# A nanobody against the helical face of TsaB

The surface covered by this nanobody lay on TsaB, the dimerization subunit of a bacterial tRNA threonylcarbamoyltransferase complex. It comprised two helical stretches, mixing hydrophobic and charged side chains, and a nearby loop. Every structure and every effect on binding described here was a computational prediction, not an experimental measurement.

Target sequence: MNFISIDAVTEKSNISLFINNKCVSEYNDCKNSSHLPAAIKLCMQKNNLNLKELDYIAVTIGPGSYTGIRVGLSISQGIAYSLSIPIVPINTMDFLFCSSALIGDEDKIIGFPSYGNKLIYFSVINGVRSENKVVDVKLLKDKRIYGAHLDRFDKVINYKEIDISSKLIGIYSIENYSELSTNEMSKVAPVYLDLYGVQIND

Starting nanobody sequence: EVKLVESGGGLVQPGGSLRLSCAASGSTDDIYVMGWYRQTPGKQRDLVADIKIFGLRTYGDSVKGRFTISRDNTKNTVYLQMNSLKPEDTAVYYCYGKEPDGSEYWGQGTQVTVSS

The two are predicted to dock like this:
């Protein structure tokens, strides 16, 4: 299948173009989510692919940057609607859980930044994932935390990075297409960070 | 391009255990599936187990519950833990890798022999 994958977890949105399930281009533009439509156009033109040849769009829906997630999802919904193609919405914490399962079979703590000095985390014990929790990072002092975008906490926790990229998001979408793909784009909502683990659907 | 190197084969008694490893090197960024096939003389290669980048596993029916596949993406390495080995498990075990576009890669194979 041919598709665009959008990593909008931070304000610095990244995209990958996949042709026949192979990543052929990555655009890692850093600063401004308003450039995302232009980045998509550039990637498509560089690879001589028409928008009508897209089969779906994969996009992160959060948790993550409030602005990044909303813009990435809105652009994805707009393109998918105009082309009558599905989207593959990808939860950031589900992605991190699946990625962490391949590092080894040890018990782990998986984290992601929340507001201020807080992080959202869960534990994996004997392969079983706990509920998400949000805590002040001080409560996790010196603990080994696997995750992404935790660099600012590196002096408080023992941070071990799990890669997030639009390429990896794209590969994740291939593996999970039959489970996650939806034609109901207007019903896909961002997953916002809550101070306590209640996830808002819609 | 992509090179797959197996290790861990050998001779083991029935009921014993063995752990195979396969390391991928080269242009490994696109290796979507890694796993193991086995072949006995005069037969086709049969799927033993595979694992995708994000942990989806497939096992052959004859090895379910006895063999466990795992993958370390940081080392581009796949492992096959083989428990409760039977004489029927005697074969050449080939490491296998696949790209999303269908390109396939094979190791040279390692012999596993289950015999008293």
């Amino acid at each position: 299948m041919n598709f665009i994958s959008i990593d909008a977890v931070t304000e610095k949105s990244n995209i990958s173009l996949f042709i026949n399930n192979k990543c052929v281009s990555e655009y890692n533009d850093c600063k401004n989510s308003s450039h995302l439509p232009a980045a998509i156009k550039l990637c498509m033109q560089k690879n001589n692919l028409n928008l009508k040849e897209l089969d779906y769009i994969a996009v992160t829906i959060g948790p993550g940057s409030y602005t990044g997630i909303r813009v990435g999802l809105s652009i994805s919904q707009g393109i998918a609607y105009s082309l009558s193609i599905p989207i593959v919405p990808i939860n950031t914490m589900d992605f991190l859980f699946c990625s962490s399962a391949l590092i080894g079979d040890e018990d782990k703590i998986i984290g992601f930044p929340s507001y201020g000095n807080k992080l959202i985390y869960f534990s994996v014990i004997n392969g079983v994932r706990s509920e998400n929790k949000v805590v002040d990072v001080k409560l996790l002092k010196d603990k080994r935390i696997y995750g992404a975008h935790l660099d600012r906490f590196d002096k408080v926790i023992n941070y071990k990075e799990i890669d997030i990229s639009s390429k990896l998001i794209g590969i994740y979408s291939i593996e999970n297409y039959s489970e996650l793909s939806t034609n109901e784009m207007s019903k896909v909502a961002p997953v916002y960070l809550d101070l306590y683990g209640v996830q808002i659907n819609d | 391009e992509v090179k797959l190197v197996e290790s861990g084969g050998g001779l083991v008694q029935p009921g014993g255990s063995l752990r195979l490893s396969c390391a991928a090197s080269g242009s490994t960024d696109d290796i979507y599936v890694m796993g193991w096939y086995r072949q006995t003389p005069g037969k086709q290669r049969d799927l033993v187990a595979d694992i995708k980048i994000f942990g989806l596993r497939t096992y052959g029916d004859s090895v379910k519950g006895r063999f466990t596949i795992s993958r370390d993406n940081t080392k581009n390495t796949v492992y096959l833990q083989m428990n409760s080995l039977k004489p029927e498990d005697t074969a050449v075990y080939y490491c296998y890798g696949k790209e999303p576009d269908g390109s396939e890669y094979w190791g040279q194979g390692t012999q596993v022999t289950v015999s008293s």

Numbering runs sequentially along each chain, without an antibody numbering scheme. At the start, the binder's CDR2 reached target residues from F95 to S99 and from L168 to E175. CDR1 lay against target I171, I174 and E175, while CDR3 met target N21 and K22. Each round was built on, and compared with, the best design so far, called the reference.

## CDR2 and target E175

Round 1 made the replacement I51N at the base of CDR2, and the design ranked worse. I51 had made no steady contact with the target, yet with asparagine the complex could not be modelled reliably. Isoleucine here usually faces the nanobody's core, so a polar amide may have unsettled the loop's support.

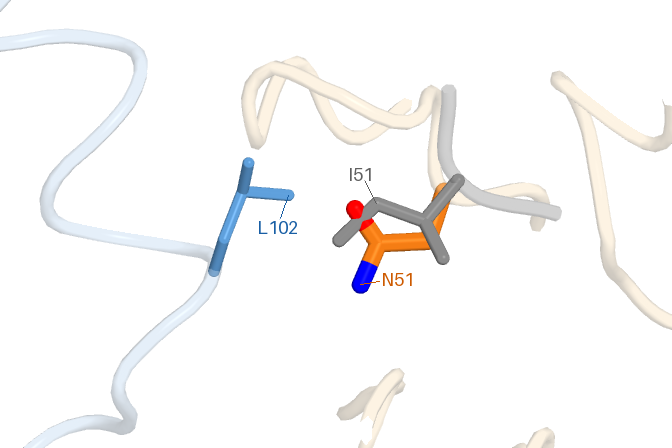
Binder replacement I51N near target L102, with the old side chain in gray, the new one in orange and target residues in blue. The close-ups each come from a single predicted structure, whose polar contacts are dashed; the text follows the consensus of the predictions, so the two can differ.

In round 2, L56T in CDR2 gave a predicted gain and became the reference. Leucine had only grazed target E175, whereas threonine rested against it and hydrogen-bonded to it through both backbone and side chain. Binder G55 gained a backbone hydrogen bond to E175, although I53 lost its own, along with its contact with target I171. A small hydroxyl-bearing residue plausibly suited the glutamate better than a hydrocarbon did.

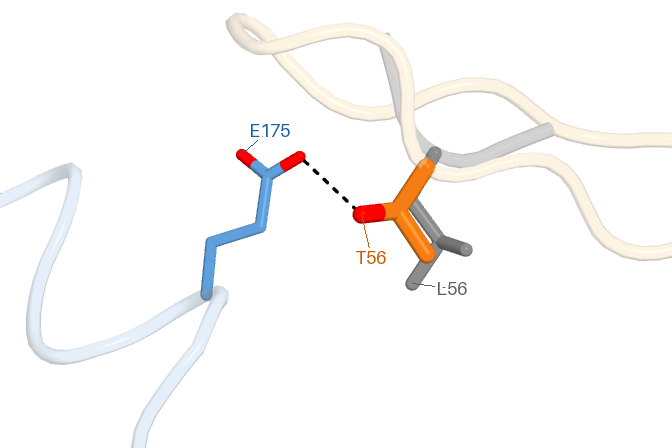
Binder replacement L56T beside target E175.

Round 3 tried T56Y at the same position, and the predicted effect was strongly negative. Threonine's hydrogen bonds to target E175 gave way to an uncertain placement of the binder. Tyrosine also has a hydroxyl, but carries it beyond a large ring, probably too far out to serve the same purpose.

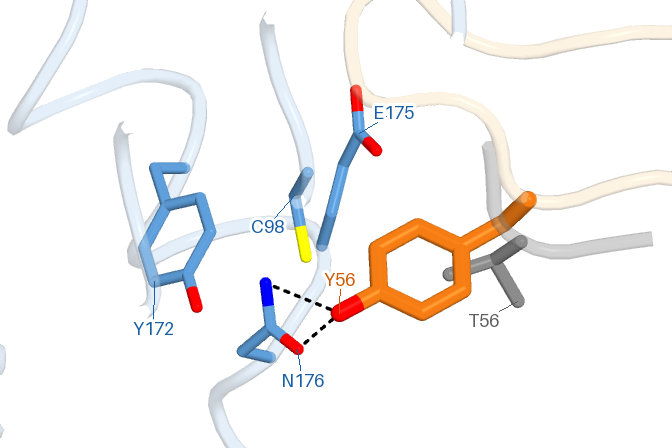
Binder replacement T56Y with target C98, Y172, E175 and N176.

## The loops around target I171 and I174

Round 4 combined Y32F in CDR1 with P100L in CDR3, and the pair was favored by the calculation and carried forward. F32 kept tyrosine's contacts with target I171, I174 and E175, but lacked its hydrogen bond to the E175 backbone. Proline had touched target N21, while L100 lay against I171 and I174 instead.

Binder I53 regained its backbone bond to E175, and salt bridges from binder D30 to target K167 and binder D101 to target K22 disappeared. Better hydrophobic coverage of the two isoleucines may have outweighed those losses, though neither replacement could be credited alone.

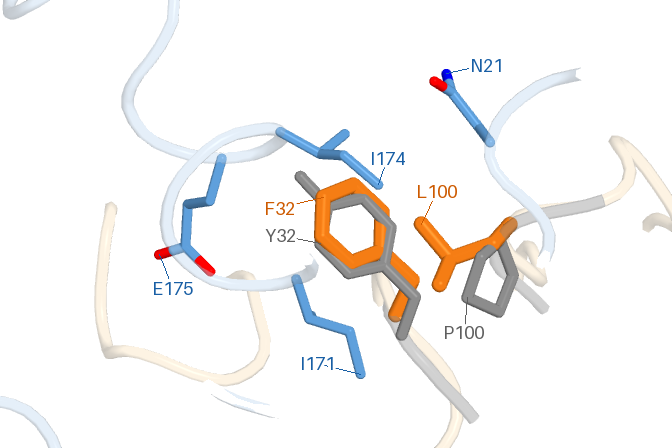
Binder replacements Y32F and P100L with target N21, I171, I174 and E175.

With F32L in round 5, predicted binding was much weaker. The CDR1 ring had spanned target I171, I174 and E175, but leucine held no consistent contact, and binder L100 also lost I174. Hydrophobicity alone seemed insufficient, and the ring's reach and flat face probably mattered.

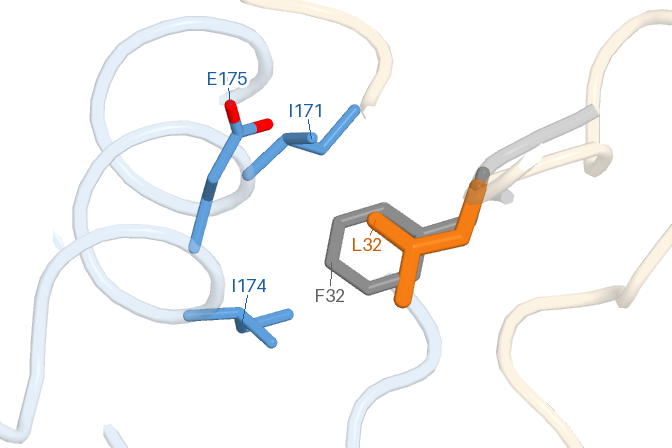
Binder replacement F32L with target I171, I174 and E175.

## The CDR2 tip and the CDR3 edge

Round 6 introduced G55S at the tip of CDR2, for a large predicted loss. Glycine's backbone had hydrogen-bonded to target E175, whereas serine merely brushed A101 and E175. Glycine adopts backbone angles that are costly for other residues, so even a small side chain may have strained the turn.

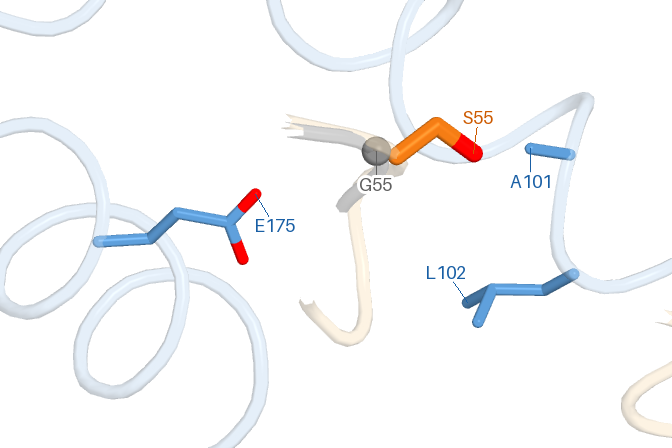
Binder replacement G55S with target A101, L102 and E175.

F54Y, the neighboring CDR2 replacement in round 7, ranked worse. Phenylalanine had sat among target F95, C98, S99, L168, I171, Y172 and E175. Tyrosine kept most of these and the backbone bond to E175, but exchanged L168 for L102. Its extra hydroxyl may have been hard to accommodate in this largely nonpolar space between the helices.

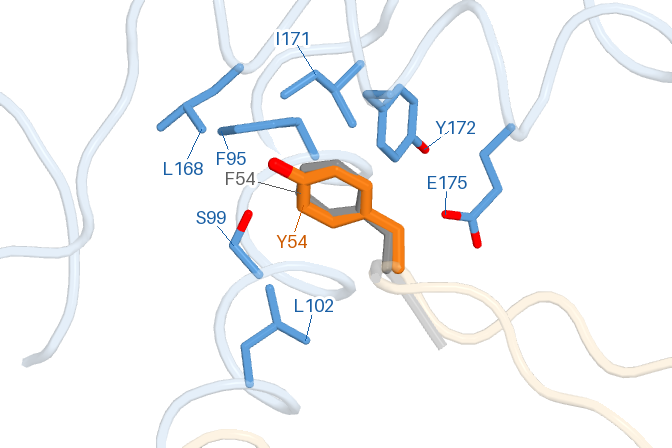
Binder replacement F54Y with target F95, S99, L102, L168, I171, Y172 and E175.

In round 8, the calculation disfavored L100F in CDR3. Phenylalanine touched target I171 and I174 as leucine had, and binder D30 and D101 even gained salt bridges to target K22. These contacts did not explain the outcome.

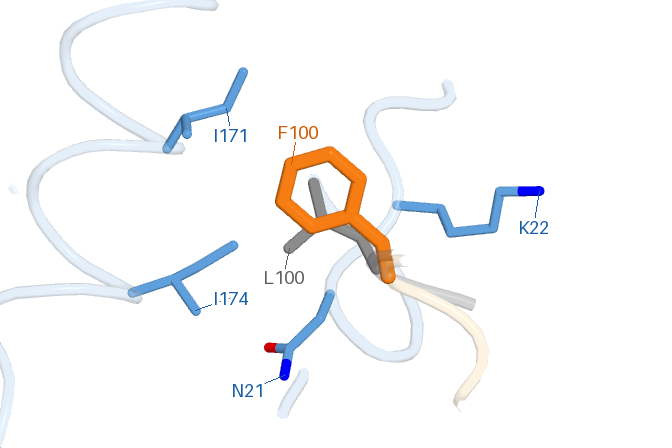
Binder replacement L100F with target N21, K22, I171 and I174.

Round 9 placed G55E in the CDR2 turn, and the predicted effect was negative. Glutamate preserved the backbone bond to target E175 and added contact with A101, but binder F54 lost target L168 and binder L100 lost target I174. Making room for a side chain may have disturbed the fit elsewhere, and a negative charge near E175 may have added to the cost.

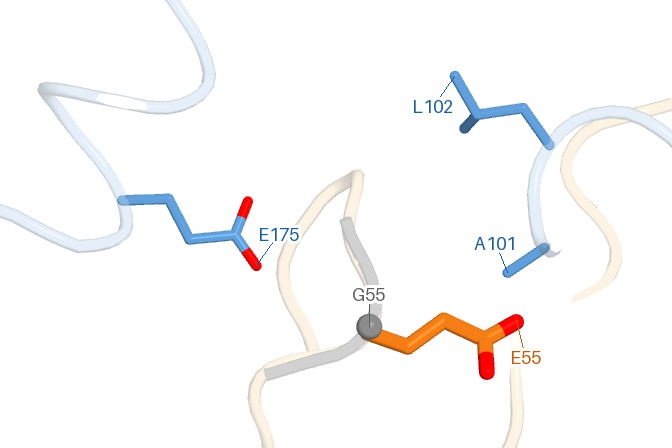
Binder replacement G55E with target A101, L102 and E175.

G55I followed in round 10 and ranked far worse. Where glycine had bonded to target E175, isoleucine left no dependable model of the complex. Branching close to the backbone restricts a residue's conformations, which would suit a tight turn poorly.

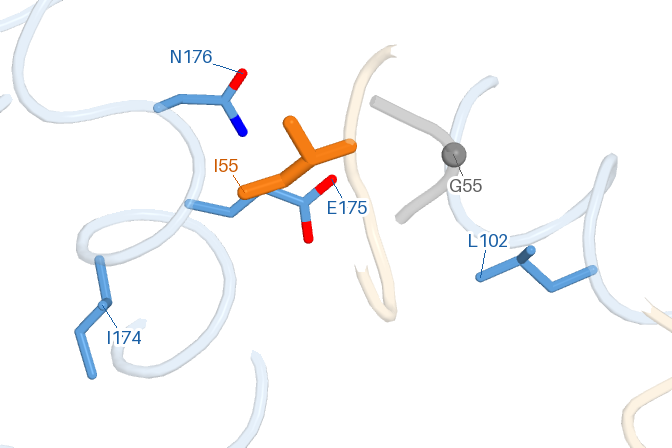
Binder replacement G55I, with the variant laid onto the earlier design's pose, near target L102, I174, E175 and N176.

Round 11 removed a CDR3 side chain with L100G, and predicted binding was weaker. Leucine's contacts with target I171 and I174 were replaced by faint ones with N20 and N21. Gains elsewhere, from binder D29, D30 and I53 to target K22, K167 and I171 respectively, did not compensate. Since phenylalanine had also ranked below leucine, a medium aliphatic side chain appeared to fit this pose best.

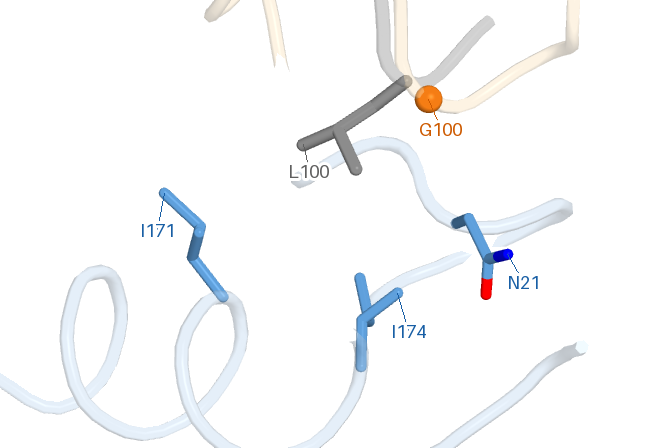
Binder replacement L100G with target N21, I171 and I174.

## CDR2 between the two helices

Round 12 made the CDR2 replacement F54A, which produced a large predicted gain and became the reference. Alanine kept contact with target I171 and Y172 and the backbone bond to E175, while giving up the ring's other contacts, including F95, C98, S99 and L168.

The binder also shifted on the target. Its framework R19 formed a salt bridge with target D105, I53 returned to target I171, and T56 gained a hydrogen bond to target N176. Binder F32 lost I171, G55 lost its bond to E175, and N73 no longer rested against target L102. The ring may have propped the binder away from a better seating, a reading consistent with the poorer result for the larger tyrosine. A residue with many contacts was therefore not necessarily the best occupant of its position.

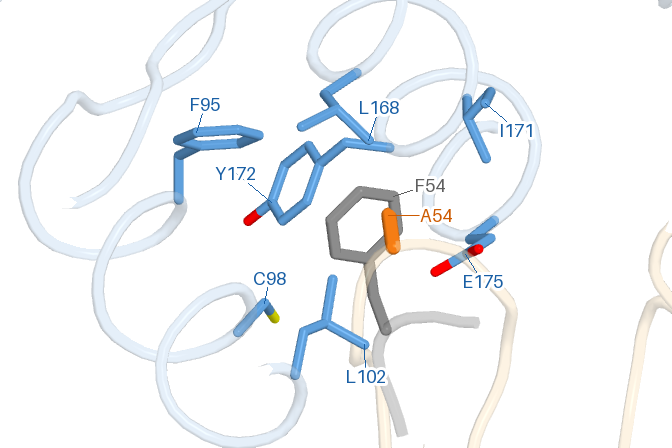
Binder replacement F54A with target F95, C98, L102, L168, I171, Y172 and E175.

K52P, in round 13, was strongly disfavored by the calculation. The CDR2 lysine had lain against target E175, and with proline the binder's position became uncertain. Proline removes a backbone hydrogen-bond donor and constrains the chain, but it also removed a positive charge near the glutamate, so the cause could not be separated.

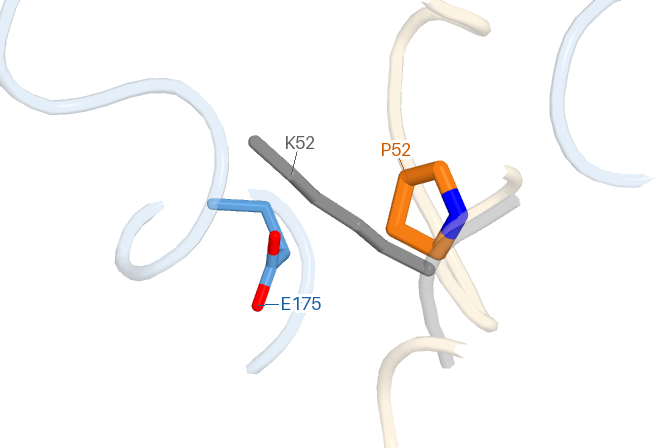
Binder replacement K52P beside target E175.

Round 14 restored the original CDR2 residue with T56L, and the design ranked worse. Leucine retained contact and a backbone bond with target E175, but could not make threonine's side-chain hydrogen bonds to E175 and N176. Binder I53 lost target I171, while A54, T68 and R71 gained contacts with target E175, N126 and L102 respectively. Threonine had now outranked leucine in both poses, which pointed to the value of its hydroxyl.

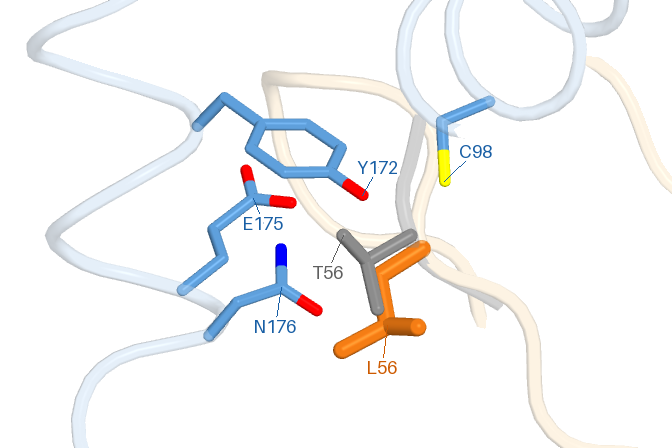
Binder replacement T56L with target C98, Y172, E175 and N176.

Round 15 paired T56Q with R57K in CDR2, and the predicted effect was strongly negative. In the reference, T56 bonded to target E175 and N176, while R57 lay against target F97 and A101 and hydrogen-bonded to the F97 backbone. The variant yielded no trustworthy arrangement. Both replacements kept the general chemistry but changed its geometry, and either could have been responsible.

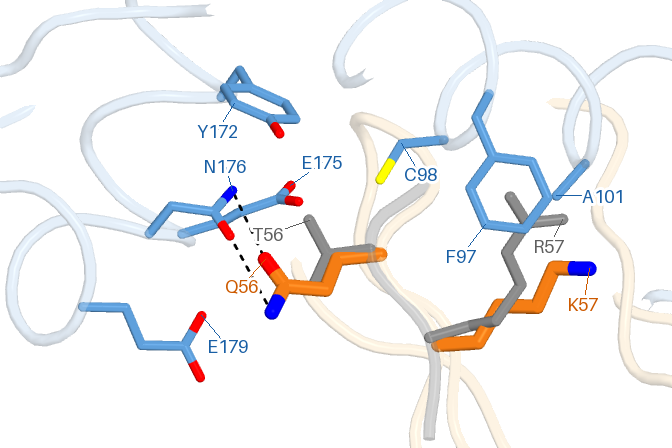
Binder replacements T56Q and R57K with target F97, C98, A101, Y172, E175, N176 and E179.

In round 16, I53R together with T56L in CDR2 brought a large predicted loss. Arginine kept isoleucine's contact with target I171 and its backbone bond to E175, while L56 touched E175 without any hydrogen bond. Binder F32 lost target I174 and E175, and R57 lost its bond to target F97, although I51, T68 and R71 found new contacts. T56L alone had cost less, suggesting that a long, charged residue beside I171 added to the penalty.

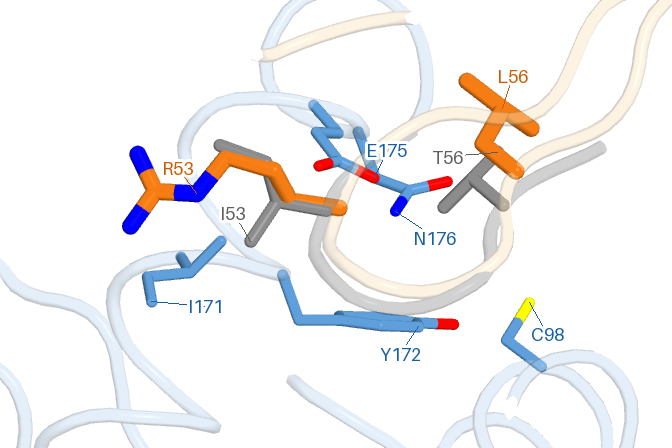
Binder replacements I53R and T56L with target C98, I171, Y172, E175 and N176.

For G55F in round 17, predicted binding was much weaker. In the shifted pose, this CDR2 glycine only skimmed target C98, A101, L102 and E175, and the phenylalanine variant could not be placed with confidence. As with the earlier replacements here, limited space or the turn's geometry probably favored glycine.

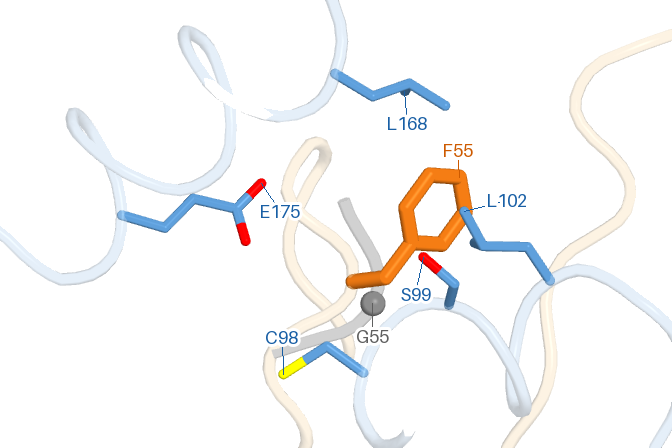
Binder replacement G55F, with the variant laid onto the earlier design's pose, near target C98, S99, L102, L168 and E175.

Round 18 reversed a CDR2 charge with R57E, which ranked far worse. Arginine had lain along target F97 and A101 and bonded to the F97 backbone, whereas glutamate left the binding arrangement unresolved. A shorter side chain, unable to donate a hydrogen bond to a backbone carbonyl, was likely a poor substitute.

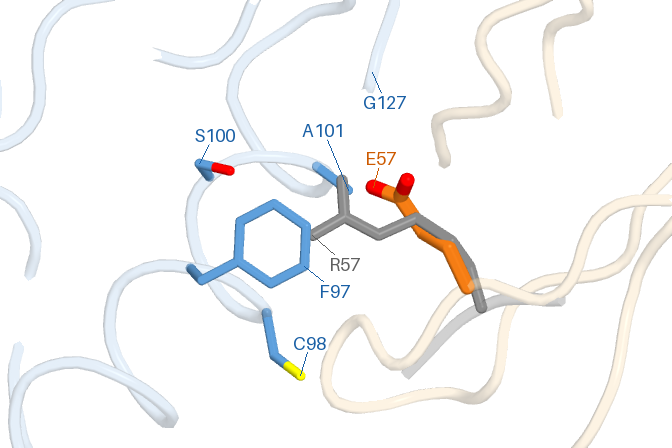
Binder replacement R57E, with the variant laid onto the earlier design's pose, near target F97, C98, S100, A101 and G127.

## The interface as a whole

The best design was the one from round 12, carrying Y32F, F54A, L56T and P100L. It ranked far better than the start, and its interface was predicted with confidence.

Final nanobody sequence: EVKLVESGGGLVQPGGSLRLSCAASGSTDDIFVMGWYRQTPGKQRDLVADIKIAGTRTYGDSVKGRFTISRDNTKNTVYLQMNSLKPEDTAVYYCYGKELDGSEYWGQGTQVTVSS

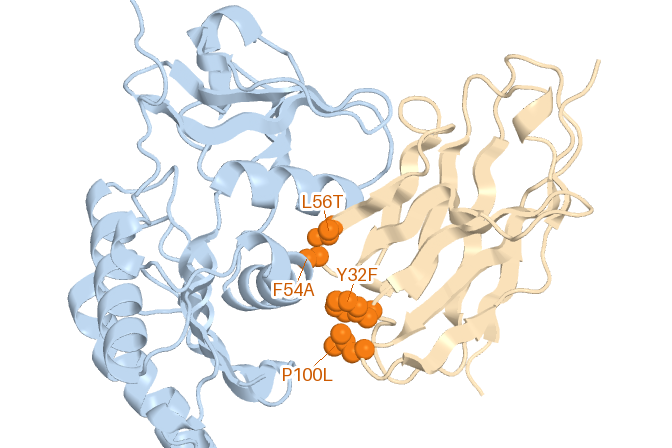
The whole final complex, with the target in pale blue, the binder in pale orange and side chains that differ from the start as orange spheres.

The predictions favored an interface centered on target E175, which met binder F32 and K52 and hydrogen-bonded to the backbones of I53, A54 and T56. The preferred CDR2 had hydrophobic residues at 51 and 53, a small alanine at 54, glycine at 55, threonine at 56 to bond with target E175 and N176, and arginine at 57 to reach target F97 and A101.

Outside CDR2, the calculation favored an aromatic ring at binder position 32. It also preferred leucine at 100 in the earlier pose, although L100 was not among the final contacts. Framework residues R19, T68, S70 and R71 extended the modelled interface across target A101, G104, D105 and G127, but were never varied.

The changes to avoid, according to these predictions, were asparagine at 51, proline at 52, a ring at 54, any tested side chain at 55, bulkier residues at 56, a negative charge at 57 and probably arginine at 53. Overall, this surface favored a compact CDR2 that could bring its backbone close to E175, with hydrophobic cover for target I171 and I174 alongside.